The surface that this binder covers runs from a cysteine-rich loop near the target's N-terminus, across several short helices, to a C-terminal stretch bearing methionine, proline and phenylalanine side chains. The target is a cysteine-rich CPCC domain-containing protein from Stappiaceae, possibly one domain of it, and the binder is a nanobody. Every structure and outcome described here is computed, and none comes from a binding measurement.

Target sequence: MNRQTACKCCGYNTIGPEGDDSYEICPVCFWEADPVQNANPEFAGGANVPSPDEARRTFSAIGACEPRFLEQVRMPHFTEFPENN

Starting nanobody: QVQLVESGGGLVQAGGSLRLSCAASGFTTNDYITYWYRQAPGKEREWVAAIPQNPSVTRYADSVKGRFTISRDNAKNTVYLQMNSLKPEDTAVYYCNVRLFLRGYGSENYWGQGTQVTVSA

Residues are numbered sequentially along each chain, without an antibody numbering scheme. Substitutions are always in the nanobody, and each trial is compared with the current lead, initially the starting design.

The first trial combines Arg59Lys in CDR2 with Leu102Ile and Tyr105Glu in CDR3. Arg59 contacts target Leu70 and Met75, the backbone of Leu102 hydrogen-bonds to target Arg56, and Tyr105 touches target Lys8, Asn38, Pro41, Pro52 and Arg56. Predicted affinity is far lower. Lys59 preserves the arginine's contacts, but Ile102 and Glu105 make no lasting ones, and backbone bonds to target Arg56 and Ser60 disappear elsewhere. A loosened CDR3 is the likely cause, though no single substitution can be blamed.

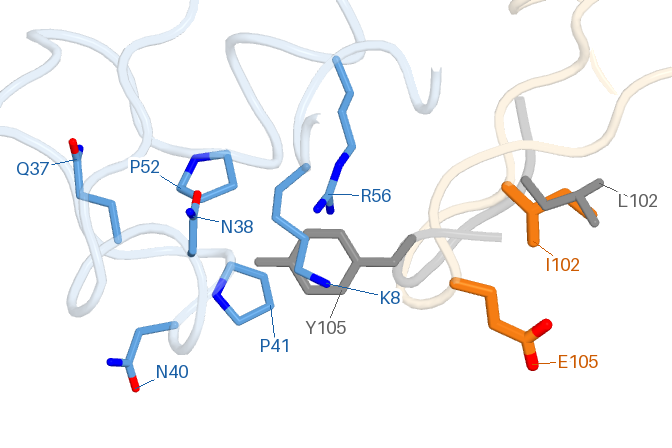
Tyr105Glu and Leu102Ile near target Lys8, Pro41, Pro52 and Arg56, with old side chains gray, new ones orange and target residues blue. These views use one predicted model apiece and draw its polar contacts as dashes; the discussion ignores those that don't recur across predictions.

Next come Tyr35Val, Pro52Asn and Tyr105Gln. In CDR1, Tyr35 hydrogen-bonds to target Tyr12 and lies against Met75 and Pro76. The nanobody's Pro52 rests on target Ala61 and Ile62, and Tyr105 sits as before. The set is computed to be strongly unfavorable. No reliable binding arrangement emerges, so new contacts cannot be described; removing a ring from each CDR at once may leave too little to position the binder.

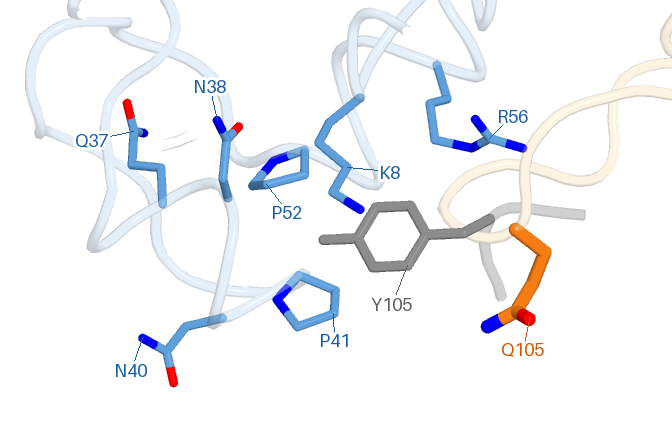
Tyr105Gln, laid onto the earlier design's pose, near target Lys8, Asn38, Pro41 and Pro52.

Gln53Ala shortens a CDR2 residue whose backbone hydrogen-bonds to the backbone of target Ser60. Predicted affinity increases, and this design becomes the current lead. Alanine keeps the same bond, so the contacts do not explain the gain. It may simply help to shed a flexible side chain where the main chain does the work.

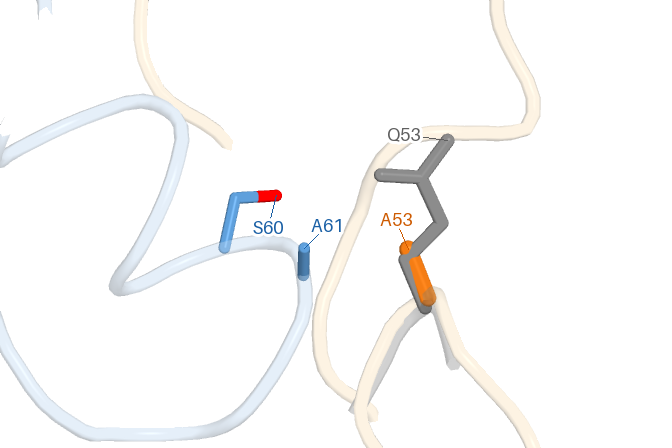
Gln53Ala beside target Ser60 and Ala61.

Arg99Thr alters a CDR3 residue that hydrogen-bonds to the backbone of target Cys10 and leans on Gly11 and Tyr12. Predicted affinity is essentially unchanged, and the arginine stays. Thr99 gives up Cys10 and Gly11 but both touches and hydrogen-bonds to Tyr12, which also gains contact with the nanobody's Tyr35. These gains plausibly offset the losses, which include backbone bonds to target Arg56 and Ser60.

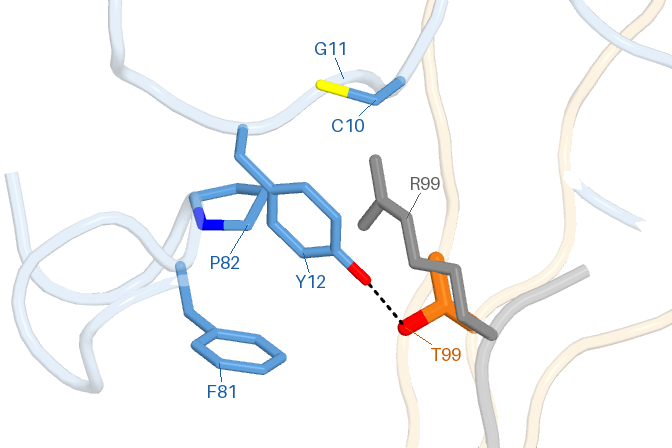
Arg99Thr near target Cys10, Gly11 and Tyr12.

In the current lead, Leu102 only grazes target Arg56. Leu102Trp is predicted neither to boost nor to diminish binding, and is not kept. The tryptophan finds no stable partner, suggesting that the added bulk lies outside the interface.

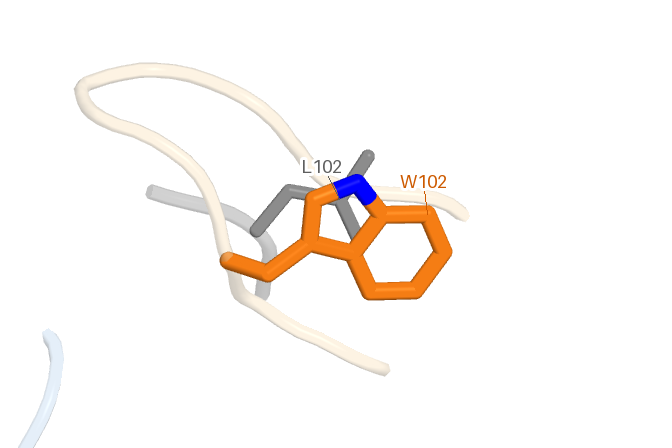
Leu102Trp, with no target residue close enough to be drawn.

Tyr105Asn removes a ring that now rests against target Lys8, Pro41, Pro52 and Arg56, along with hydrogen bonds to the backbones of Gln37 and Asn38. The variant is level with the current lead by the score, so tyrosine remains. Asn105 merely brushes Arg56. The tyrosine's many contacts evidently bring little net benefit, perhaps because taking its hydroxyl out of water costs about as much as they return.

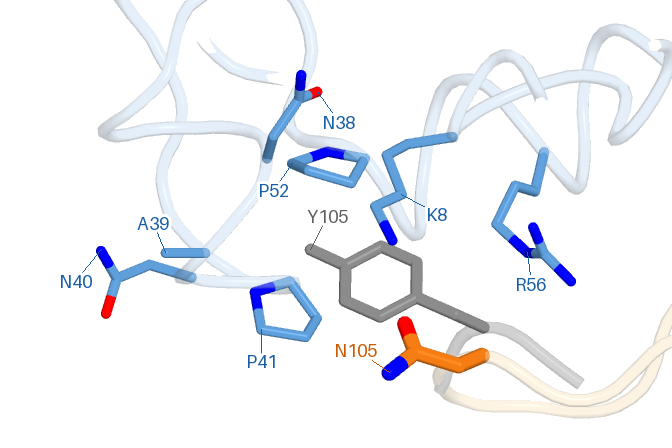
Tyr105Asn near target Lys8, Asn38, Pro41, Pro52 and Arg56.

Ile33Val, Arg99Gln and Ser107Lys are tried together. Ile33 in CDR1 covers target Phe59 and Ser60, Arg99 engages target Cys10 through Tyr12, and Ser107 in CDR3 skims target Arg56. Predicted affinity decreases sharply, and the set is dropped. Val33 no longer reaches Phe59, Gln99 bonds to Tyr12, and Lys107 takes over the arginine's contacts with Cys10 and Gly11. Since threonine is tolerated at 99 with contacts like the glutamine's, suspicion falls on the lost hydrophobic contact or the intruding lysine.

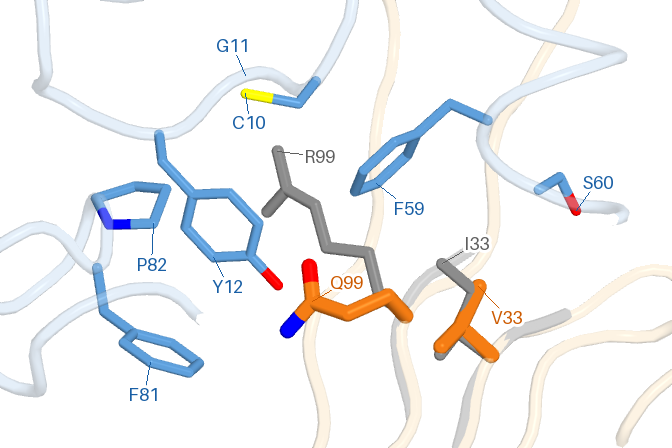
Arg99Gln and Ile33Val near target Cys10, Tyr12, Phe59 and Ser60.

Tyr105Phe deletes just the hydroxyl from the residue lying on target Lys8, Pro41 and Pro52 and bonding to Gln37 and Asn38. This is predicted to boost binding, and it joins Ala53 in the current lead. Phe105 loses those hydrogen bonds but keeps the lysine and proline contacts and settles against Asn38 and Asn40. The backbones of Phe105 and Leu102 bond to target Arg56, while Gly104 switches from Arg56 to Asp53. Given the neutral result with asparagine, the likely lesson is that a ring pays off on this proline-lined patch when it has no polar tip to accommodate.

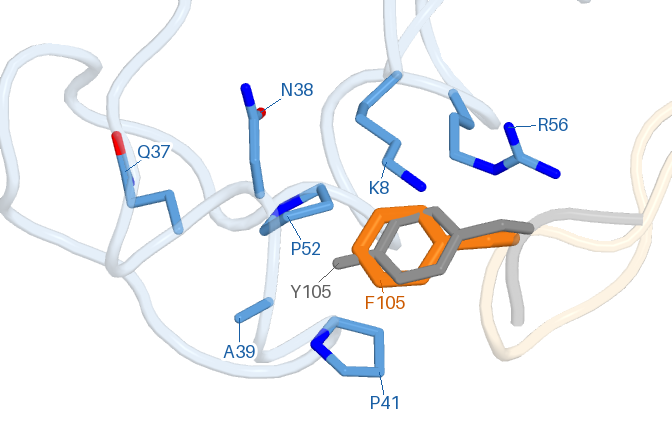
Tyr105Phe among target Lys8, Asn38, Pro41 and Pro52.

The following trial groups Val57Tyr, Gly106Asp and Asn109Ser. Val57 in CDR2 touches target Ile62; in CDR3, the backbone of Gly106 bonds to target Arg56, and Asn109 bonds to target Glu83. Predicted affinity is higher, and all three are carried forward. Tyr57 extends to target Leu70, Asp106 retains the backbone bond, and Ser109 holds Glu83 while adding contact with Pro82. Arg99 also gains a bond to target Tyr12. A negative charge near Arg56 or a closer fit at Pro82 could help, but this trial cannot apportion the credit.

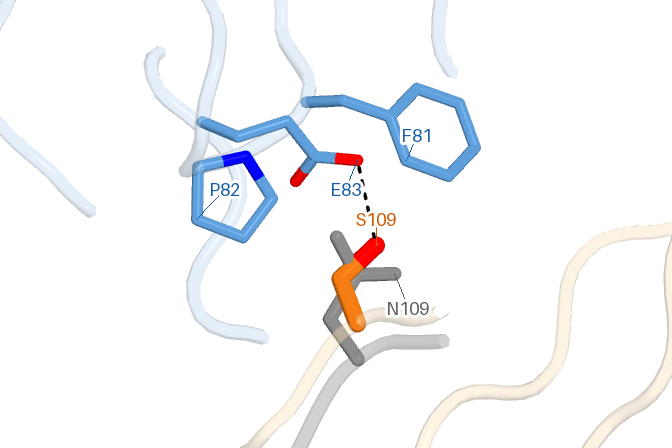
Asn109Ser beside target Phe81, Pro82 and Glu83.

Tyr57Leu is then combined with Phe101Trp and Gly104Asp. Tyr57 spans target Ile62 and Leu70, Phe101 in CDR3 lies against target Cys10 and Phe59, and the backbone of Gly104 again bonds to target Arg56. The variant is markedly inferior by the score and is set aside. Leu57 touches only Ile62, Trp101 adds target Cys9, and Asp104 makes no persistent contact. Leu102 also loses its bond to Arg56, and Phe105 slips off target Asn38 and Ala39. A larger ring, or the loss of glycine's backbone freedom, may distort CDR3.

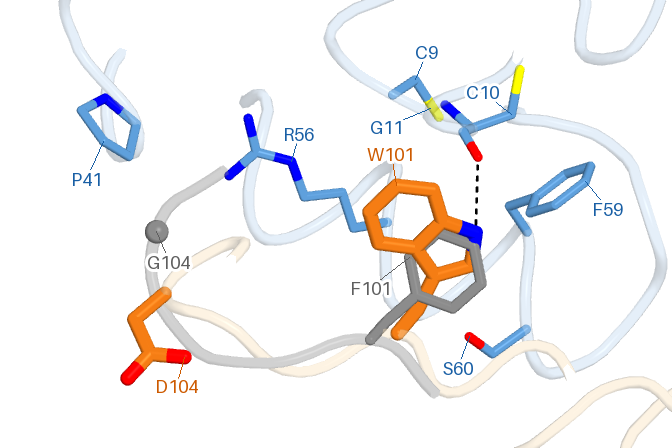
Phe101Trp and Gly104Asp near target Cys9, Cys10, Arg56 and Phe59.

Tyr57Trp, alone, enlarges the ring that lies on target Ile62 and Leu70. It is predicted to diminish binding greatly and is not adopted. Trp57 touches Ile62 and bonds to its backbone, but leaves Leu70. More tellingly, the nanobody's Pro52 comes off Ile62, and Ala53 and Asn54 lose their main-chain bonds to target Ser60 and Ala61. The indole appears to pry CDR2 away, at a cost that new contacts do not repay.

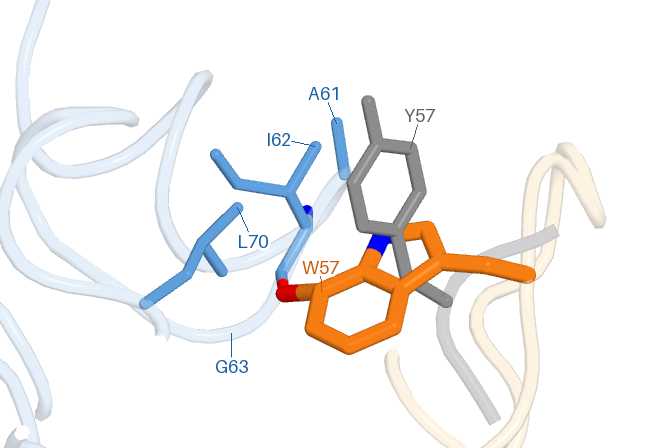
Tyr57Trp near target Ala61, Ile62, Gly63 and Leu70.

Ser107Thr adds a methyl group to a residue in only glancing contact with target Arg56. Predicted affinity is lower, so serine stays. Thr107 is just as marginal, and the contacts offer no explanation. Branching next to the backbone may suit this loop's conformation poorly.

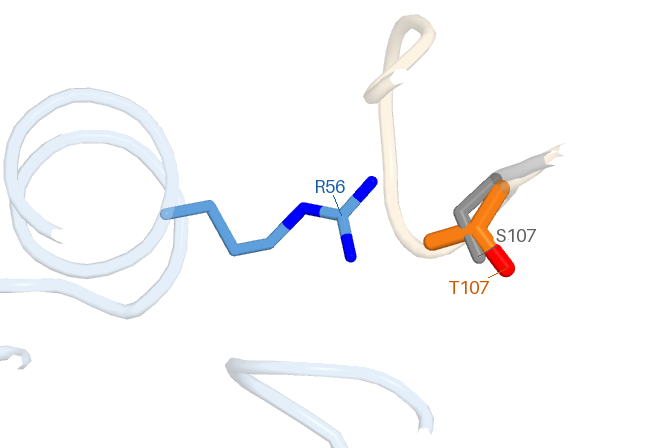
Ser107Thr near target Arg56.

Asn97, at the base of CDR3, sits against target Phe81. Asn97Met is computed to be highly unfavorable, and the current lead stands. Met97 still touches Phe81, but Ser109 loses its bond to target Glu83 and Phe105 its contact with Ala39. Although methionine often suits an aromatic neighbor, its length probably disturbs the seating of the loop here.

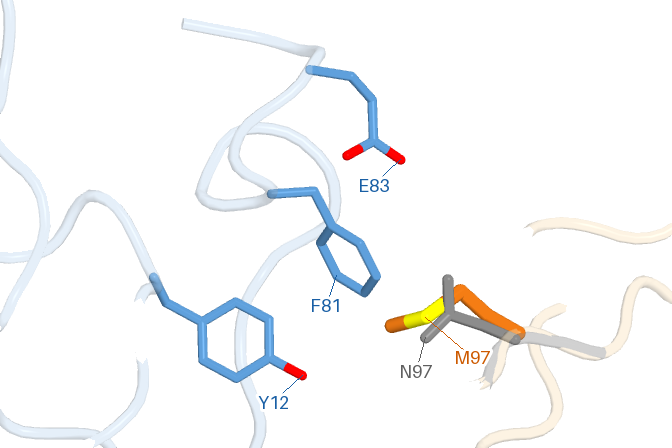
Asn97Met near target Tyr12, Phe81 and Glu83.

Tyr57Val restores the starting residue in place of the tyrosine on target Ile62 and Leu70. Predicted affinity hardly moves, and tyrosine is retained. Val57 touches only Ile62, so reaching Leu70 seems dispensable. The earlier gain therefore probably comes from Gly106Asp, Asn109Ser or both.

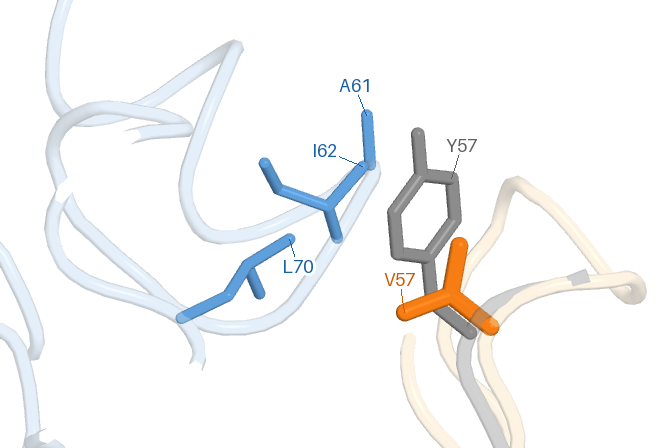
Tyr57Val near target Ala61, Ile62 and Leu70.

Ala50Asn puts an amide on a CDR2 residue that just reaches target Met75. The substitution is computed to be neutral and is left out. Asn50 makes equally faint contact, suggesting room for a somewhat larger side chain but nothing for an amide to gain.

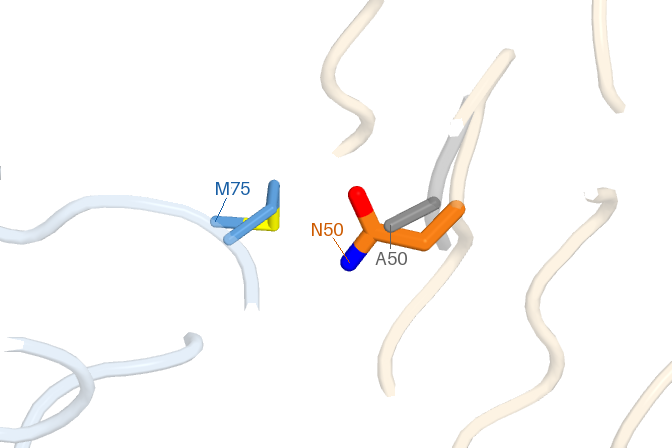
Ala50Asn near target Met75.

Arg99Leu replaces a side chain that now hydrogen-bonds to target Tyr12 and the Cys10 backbone and touches Pro82. Predicted affinity decreases, and arginine is kept. Leu99 lies against Tyr12 alone and forms no hydrogen bond. Because threonine is tolerated in an earlier lead, the position seems to need hydrogen bonding more than length or charge.

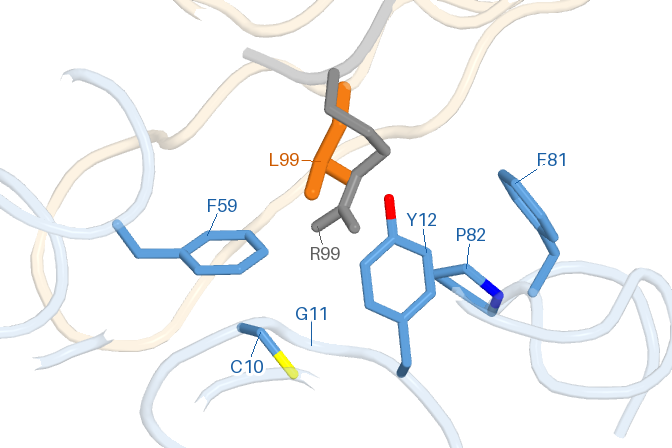
Arg99Leu near target Cys10, Tyr12 and Pro82.

The best design overall carries Gln53Ala, Val57Tyr, Tyr105Phe, Gly106Asp and Asn109Ser. Its predicted affinity is far higher than that of the starting nanobody, and its interface is modelled with confidence.

Final nanobody: QVQLVESGGGLVQAGGSLRLSCAASGFTTNDYITYWYRQAPGKEREWVAAIPANPSYTRYADSVKGRFTISRDNAKNTVYLQMNSLKPEDTAVYYCNVRLFLRGFDSESYWGQGTQVTVSA

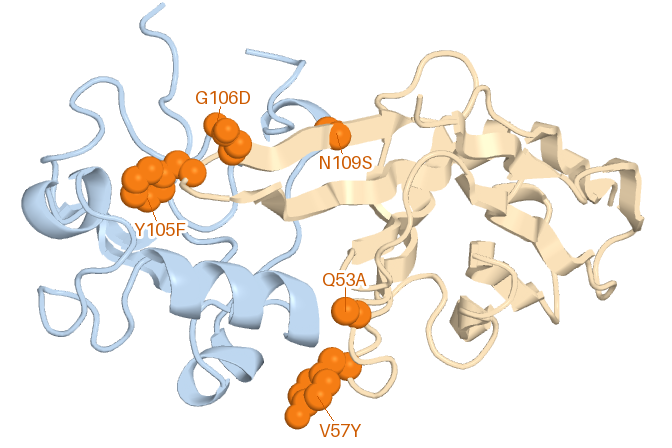
The whole final complex, with the target pale blue, the nanobody pale orange and side chains that differ from the start as orange spheres.

For this target, the predictions favor a binder that preserves main-chain hydrogen bonds, from CDR2 positions 53 and 54 to target Ser60 and Ala61, and from CDR3 positions 102, 104 and 106 to target Arg56. They favor alanine at 53, valine or tyrosine at 57, a compact asparagine at 97, a hydrogen-bonding side chain at 99, and phenylalanine at 105 against the target's prolines. Aspartate at 106 and serine at 109 are supported only as part of a group.

The modelled interface also rests on Ile33 and Phe101 at target Phe59, Tyr35 at target Tyr12, and framework Tyr37, Arg45, Trp47 and Trp111 along the target's stretch from Met75 to Glu83, although none is tested alone. The predictions argue against tryptophan at 57, methionine at 97, leucine at 99 and threonine at 107, and give no reason to enlarge 50 or 102. In general, they disfavor added bulk that unseats the neighboring hydrogen bonds.